# Minibinder variants against bacterial S-adenosylmethionine decarboxylase proenzyme

Target sequence: MSPKGYHFIVEASGCGDVIGQVERLQEILVEAAKRANTQVWSVSFHRFPPNGVSGVVVISESHLSVHTWPEAQYMALDIYTCGEHSMPEVAVKYVLEQIGAAHTHITEITRGIDDGDELYYHSFITWEERLKEEDEGK

Starting binder sequence: GKRVARATLIITVTPKKELSDAELREVLSKPVSKKLARAWFPGDRKFIRYILRLLAEGEGGPGLTMRVEKLAKNIYLAIFDWEDN

Structure prediction before any mutation:
């Protein structure tokens, strides 16, 4: 079988206070992995100065990881899955909803080796979306 | 409030020979079709459908542009940009 996977690199801004709460963020990422039809093997989440969270959820089909800057209302999220039945897009949507993100910029990178006669160098798509109204009236 | 959606797809292919425009569109259709099968936002579906229409018919949809850069003799970079108004 060809090694193939999808790597989502997600910027989330205008995030709620939850991105500074290490235990809550861990719960959110573990639940996201479950919703993505993946099996959680281990987790590692830590605070880092001044108030950020850095964490990883190792799954049977790669990982989810985050790094947050609550003082900037910003989260960097990445999800790499390689299973045919995994639904990484479900995980991304869930995390963005749970952290109350106002705006997101998402890059999906297709990785791996195709069975065909050609090799992908990279195939990536970026997507930017305002998820809710926050500074409309200035 | 108003939602704003923008997307960019970049695909690099390395064919074994130089391609005509029609051949390049054929080669690009496979990875683009795979993306539609796993579309993850409604705007993402619209963007990918516009690309497929552009590749098949020469015209995509509103807000879609395509450009191709030949990076080397047999290396093509196809760039699709889209803004949903």
């Amino acid at each position: 079988m060809s090694p193939k996977g999808y790597h989502f690199i997600v910027e989330a801004s205008g995030c709620g206070d939850v991105i500074g709460q290490v235990e809550r963020l861990q719960e959110i990422l573990v639940e996201a992995a479950k919703r993505a039809n993946t099996q959680v093997w281990s987790v590692s989440f830590h605070r880092f100065p001044p108030n950020g969270v850095s964490g990883v959820v190792v799954i049977s089909e790669s990982h989810l990881s985050v790094h947050t800057w609550p003082e900037a209302q910003y989260m960097a999220l990445d999800i790499y899955t390689c299973g045919e039945h995994s639904m990484p897009e479900v995980a991304v949507k869930y995390v963005l909803e749970q952290i109350g993100a106002a705006h997101t910029h998402i890059t999906e990178i297709t990785r791996g080796i195709d069975d065909g006669d050609e090799l992908y160098y990279h195939s990536f798509i970026t997507w930017e979306e305002r998820l809710k109204e926050e500074d409309e009236g200035k | 409030g108003k939602r704003v959606a923008r997307a960019t797809l970049i695909i690099t292919v390395t064919p074994k020979k130089e391609l005509s425009d029609a051949e390049l569109r054929e080669v690009l259709s496979k990875p683009v079709s795979k993306k539609l099968a796993r579309a993850w936002f409604p705007g993402d579906r619209k963007f990918i459908r516009y690309i497929l229409r552009l590749l098949a018919e020469g015209e995509g949809g509103p807000g879609l542009t395509m450009r191709v850069e030949k990076l080397a003799k047999n290396i093509y970079l196809a760039i699709f940009d889209w803004e949903d108004n």

All structures and binding outcomes described here are computed predictions, and none has been measured.

## L9P and W40V

With L9P and W40V, the binder is predicted to bind more weakly than the starting design. Originally, Leu9 in its first strand rests against target Ile125, while its loop residue Trp40 contacts target Phe8, Glu89, Val92 and Ile106. The variant cannot be placed reliably on the target. Proline may disrupt the strand, but neither edit is tested alone.

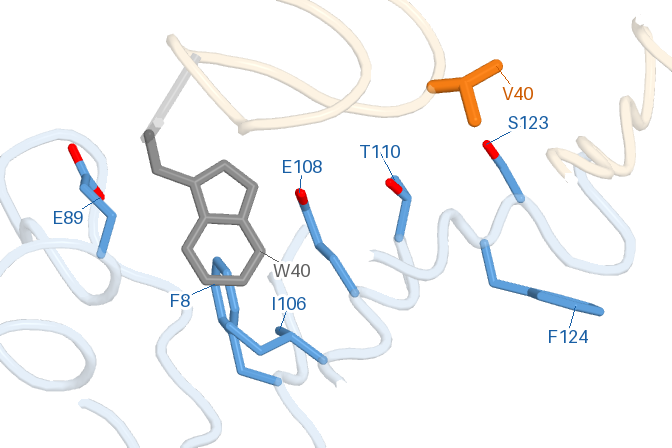
W40V laid onto the earlier pose, with the old side chain gray, the new one orange and target residues, including Phe8, Glu89 and Ile106, blue. Only one of the repeated predictions is pictured each time, with dashes for its possible hydrogen bonds; a bond that most other predictions lack is treated as absent in the text.

## T8L and V13H

The predicted effect of T8L with V13H is negative. In the starting binder, Thr8 forms a backbone hydrogen bond with target Thr126, and Val13 has no stable contact. No dependable complex emerges for the variant. Both edits remove β-branched residues, which could make the first strand less stable.

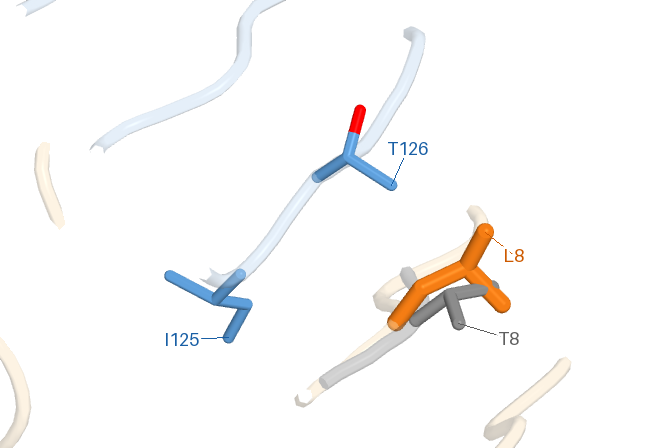
T8L beside target Ile125 and Thr126.

## I10F and T12H

Combining I10F and T12H lowers predicted affinity. Binder Ile10 and Thr12 originally pair, backbone to backbone, with target Phe124 and His122, and Ile10 also packs against that phenylalanine. Two rings may fit poorly along this strand pairing, although the new binding geometry is too uncertain to tell.

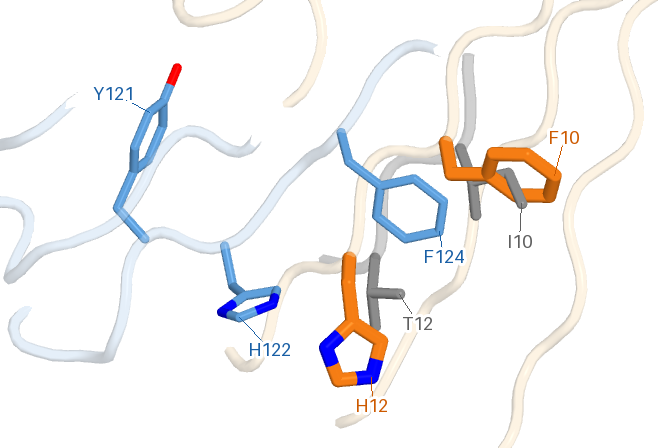
I10F and T12H with target Tyr121, His122 and Phe124.

## R3K and L9V

The pair R3K and L9V is predicted to be damaging. Before the edits, binder Arg3 forms a salt bridge with target Glu129, and binder Leu9 meets target Ile125. The replacements preserve charge and hydrophobicity but are shorter, so lost reach is a possible cause. Their own contacts remain unresolved.

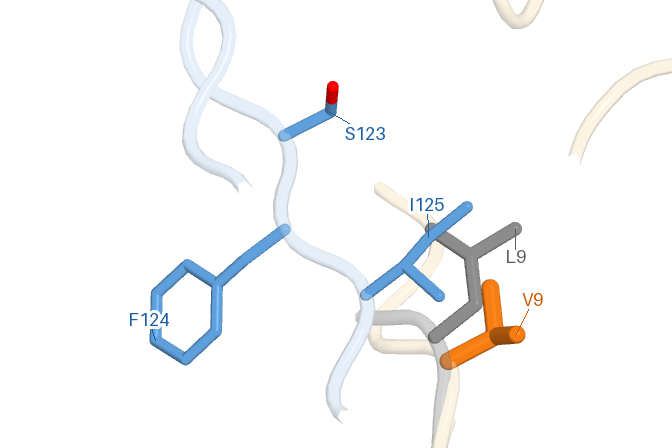
L9V near target Ser123, Phe124 and Ile125.

## I10L and V13Y

Predicted binding is weaker with I10L and V13Y. Leucine moves the branch point of the side chain that lay against target Phe124, and tyrosine adds bulk where binder Val13 had no lasting partner. The variant has no trustworthy placement, so loss of β-branching is again only a candidate explanation.

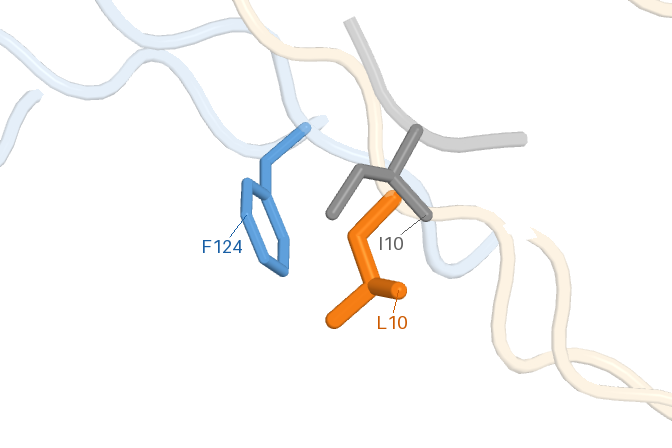
I10L next to target Phe124.

## T8Y and W40T

The design carrying T8Y and W40T has lower predicted affinity, leaving the start as the best design so far. Binder Thr8 had paired with target Thr126 through its backbone, and binder Trp40 had covered a largely hydrophobic target patch including Val92 and Ile106. Without a credible model of the new complex, contacts cannot explain the decline.

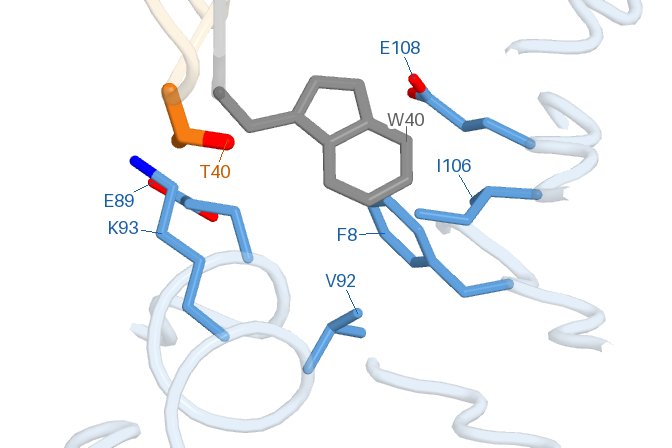
W40T laid onto the earlier pose, among target Phe8, Glu89, Val92, Lys93 and Ile106.

## P15A and D44V

Together, P15A and D44V are predicted to be advantageous. Asp44, in the binder's second helix, only grazed target Ile125 and Trp127, whereas valine packs against the tryptophan. A nonpolar side chain plausibly suits this surface better than a carboxylate. Binder Ala15 also gains light contact with target Glu118 and Leu119, which proline lacked. Both edits are carried forward.

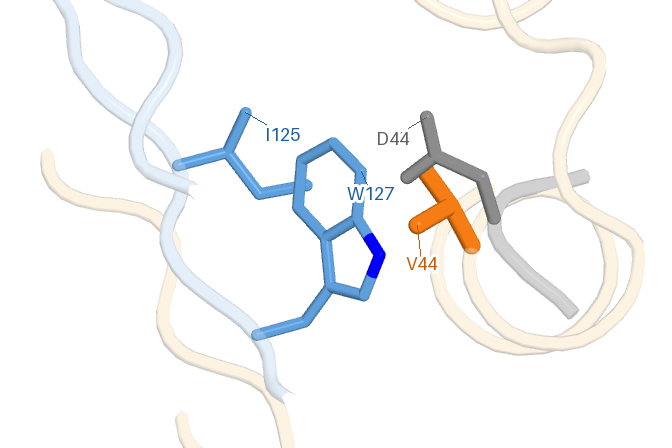
D44V with target Ile125 and Trp127.

## T12K and I48Y

Adding T12K and I48Y makes predicted binding far stronger than in the best design so far. Binder Lys12 keeps the backbone hydrogen bond to target His122. In the binder's second helix, Tyr48 packs against target Ile125, which isoleucine scarcely reached. Better coverage of that hydrophobic residue may account for the gain, though the edits are not separated and binder Ile11 loses its packing with target Ser123. Both edits are kept.

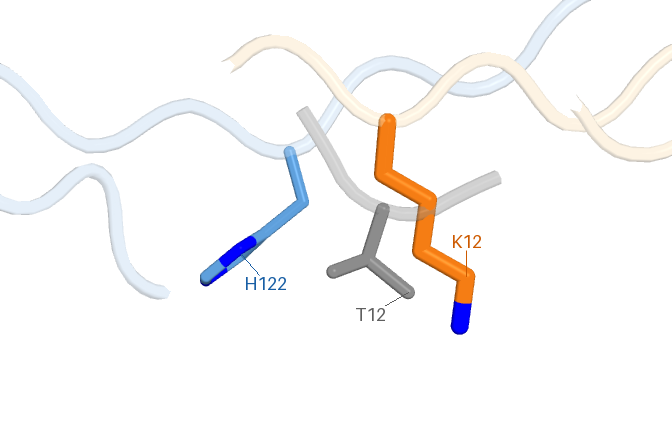
T12K opposite target His122.

## V27A and P31I

The design with V27A and P31I is predicted to bind more tightly and becomes the best design so far. Both sites lie in the binder's first helix. Ala27 gives up a backbone hydrogen bond to target Tyr121 and most of the contact with target Leu119, while Ile31 meets Tyr121 as proline did. Binder Ile11 replaces Val13 against that tyrosine, and binder Lys16 reaches target Gly116. Removing a helical proline may allow this adjustment.

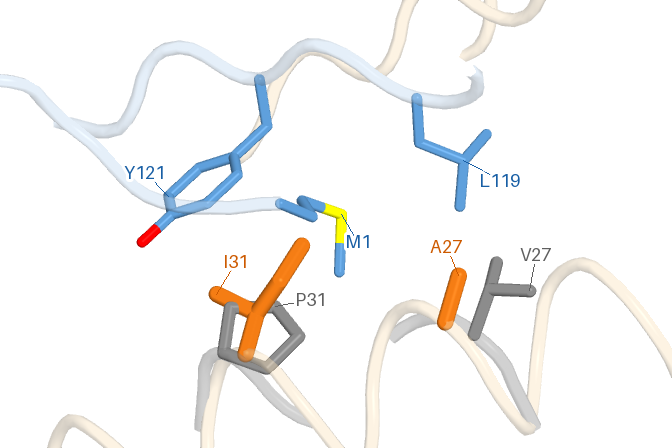
V27A and P31I near target Leu119 and Tyr121.

## A15I and R38D

A15I with R38D has a strongly negative predicted effect. Arg38, in the binder's first helix, had packed against target Tyr6 and formed a salt bridge with target Glu89. Aspartate is shorter and would probably repel that glutamate. Binder Ala15 had only brushed target Glu118 and Leu119, but a cost from isoleucine cannot be excluded, and the variant has no well-defined binding mode.

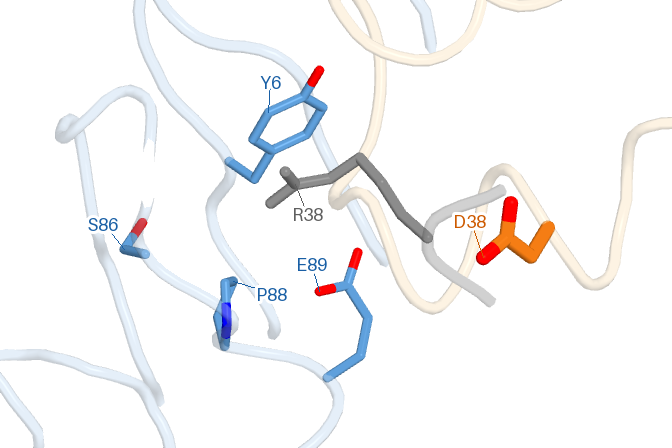
R38D laid onto the earlier pose, with target Tyr6, Ser86, Pro88 and Glu89.

## F41I and Y48N

Predicted affinity is much lower after F41I and Y48N. The binder's loop residue Phe41 spanned target Val92, Lys93, Leu96, Ile106, Trp127 and Glu129, whereas isoleucine retains only a faint contact with Trp127. Binder Asn48 loses the tyrosine's packing against target Ile125. The loss of broad aromatic contacts probably explains the drop, though each edit's share is unknown.

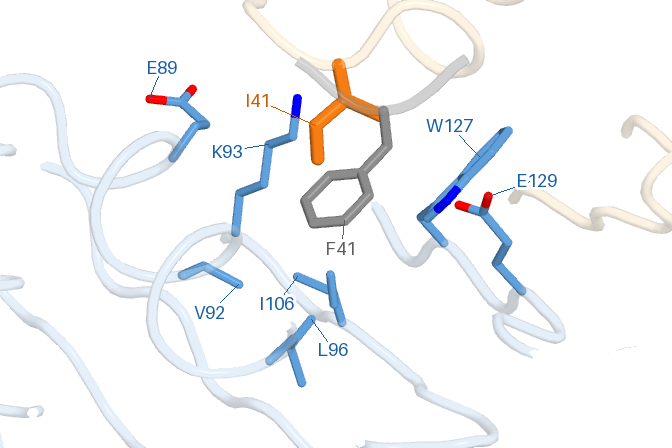
F41I amid target residues including Val92, Leu96, Ile106 and Trp127.

## R3H and V13I

R3H and V13I are predicted to be tolerated, with no clear gain, and are not retained. Binder His3 still lies against target Arg130 but lacks the arginine's hydrogen bond to its backbone. Binder Ile13 turns a marginal contact with target Leu119 into packing and remains β-branched. These small changes may offset each other.

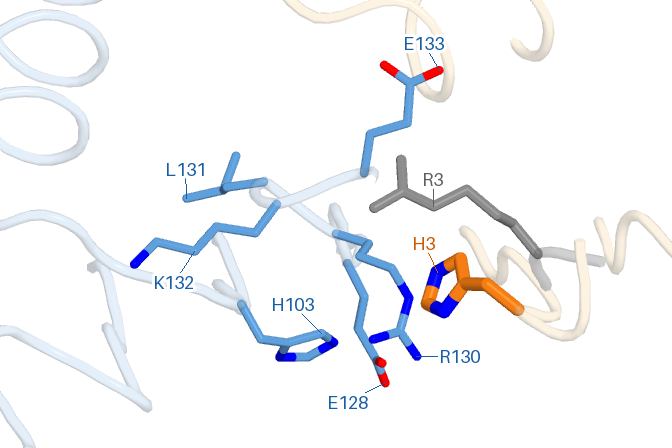
R3H near target Glu128, Arg130, Leu131 and Lys132.

## I10M and I31P

Pairing I10M with the reversion I31P weakens predicted binding. Binder Met10 keeps the backbone pairing with target Phe124 and packs against it, and binder Pro31 still meets target Tyr121. However, binder Ile11, Lys16 and Gly43 lose their contacts with target Tyr121, Gly116 and Glu129, respectively. This partly undoes the rearrangement seen with V27A and P31I, suggesting that proline suits the helix less well, although methionine may contribute.

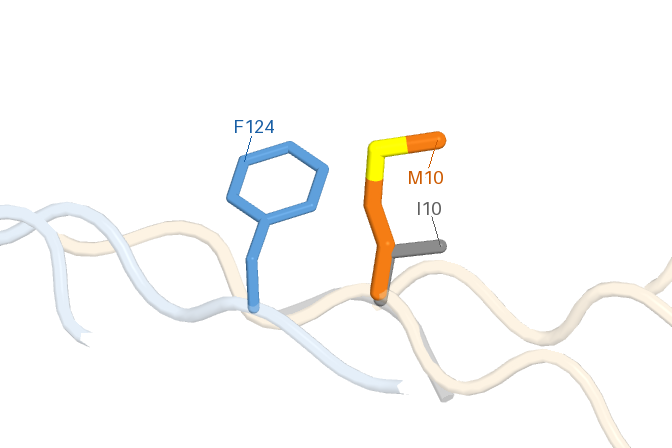
I10M alongside target Phe124.

## K17R and G43Q

K17R and G43Q leave predicted affinity essentially unchanged, and neither is kept. Binder loop position 17 makes no persistent contact as lysine or arginine. In the binder's second helix, Gly43 had a backbone hydrogen bond to target Glu129, which Gln43 only skims. The salt bridge from binder Lys35 to target Glu108 also disappears, so both interactions appear dispensable.

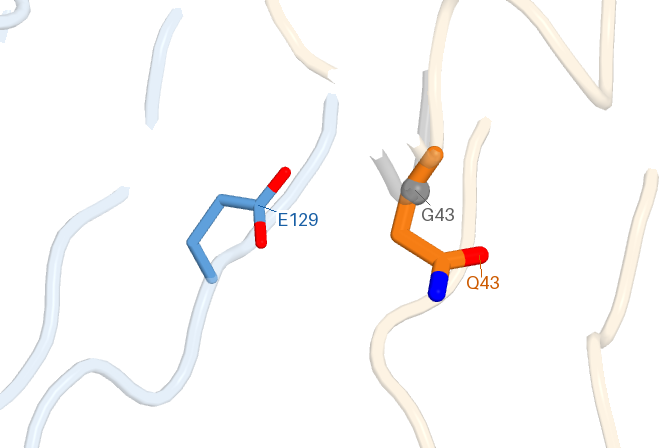
G43Q beside target Glu129.

## K2Y and A5N

The predicted effect of K2Y with A5N is neutral, so the best design so far stands. Binder Tyr2 lightly touches target Arg130 and Glu133, where lysine had no regular partner. Binder Asn5, like alanine, grazes target Glu128, and it also brushes Glu129. Such peripheral contacts probably add little.

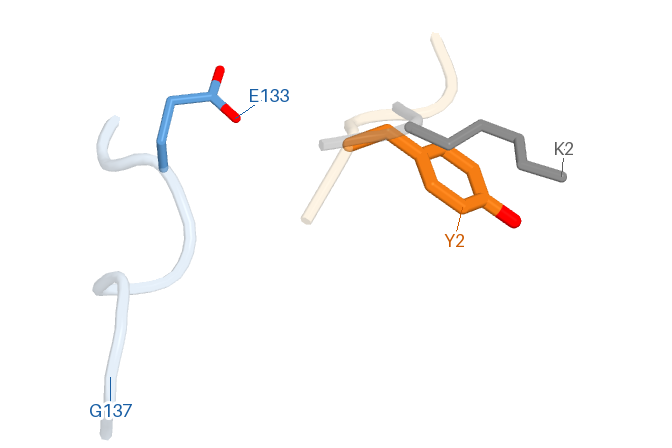
K2Y with target Glu133 and Gly137.

## R3L and V13W

The combination of R3L and V13W is predicted to be severely damaging. Binder Leu3 stays against target Arg130 without the former hydrogen bond. Binder Trp13 packs against target Tyr121, which valine hardly touched, while binder Ile11 loses that partner. The backbone pairing of binder Thr14 with target Tyr120 and the contact of binder Lys16 with target Gly116 also vanish. Since the His3 design tolerates losing the same bond to Arg130, crowding by tryptophan is the likelier cause.

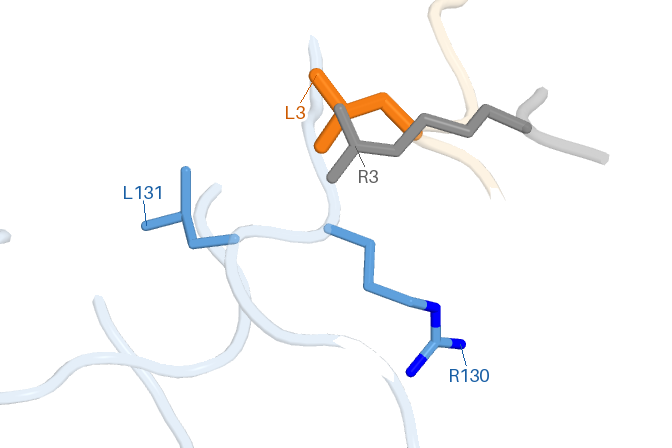
R3L near target Arg130 and Leu131, with the old binder laid onto the new pose.

## A39S and W40V

Predicted affinity is higher with A39S and W40V, and both loop edits are kept. Binder position 39 has no consistent contact before or after. By this stage binder Trp40 touches target Glu89, Val90 and Lys93, and no longer Phe8 or Ile106. Valine gives up Val90 but gains a backbone hydrogen bond to Lys93. Binder Lys2, Arg3 and Val4 add packing with target Arg130, Lys132 and Trp127, respectively. The earlier decline with W40V may therefore reflect L9P or the different background.

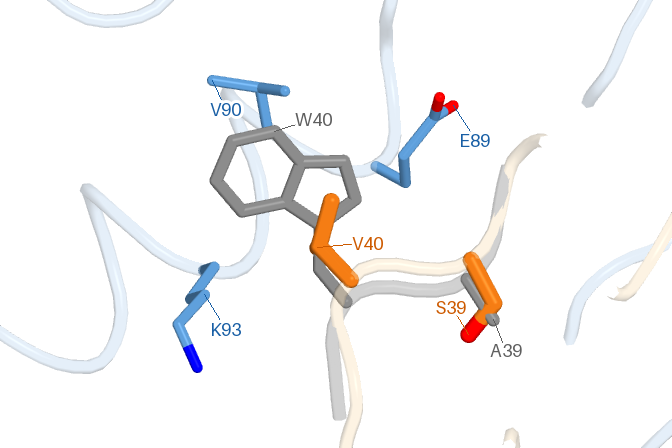
W40V and A39S with target Glu89, Val90 and Lys93.

## The best design and what the target favors

The best design overall carries T12K, P15A, V27A, P31I, A39S, W40V, D44V and I48Y. It is predicted to bind far more tightly than the start, with a confidently modelled interface.

Final binder sequence: GKRVARATLIIKVTAKKELSDAELREALSKIVSKKLARSVFPGVRKFYRYILRLLAEGEGGPGLTMRVEKLAKNIYLAIFDWEDN

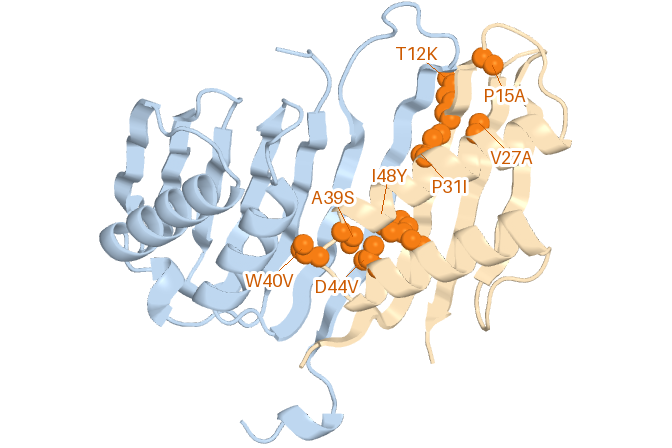
The final complex, with the target pale blue, the binder pale orange and side chains that differ from the start as orange spheres.

The predictions favor a binder strand that extends the target's sheet, with binder positions 3, 8, 10, 12 and 14 pairing with the backbones of target Arg130, Thr126, Phe124, His122 and Tyr120. Along this strand, the best designs keep Thr8, Leu9 and Ile10, and accept valine or isoleucine at position 13.

They also favor nonpolar and aromatic cover for the target's strand: binder Leu9, Phe47 and Tyr48 on target Ile125, binder Phe41 and Val44 on target Trp127, and binder Ile11 and Ile31 on target Tyr121. At the neighboring target helix, binder Arg38 supplies a positive charge for Glu89, and valine suffices at binder position 40.

Because the edits come in pairs, individual preferences remain inferences. Within that limit, the predictions disfavor proline at binder positions 9 and 31, aromatic rings at 13, acidic side chains at 38 and 44, and smaller replacements for the rings at 41 and 48.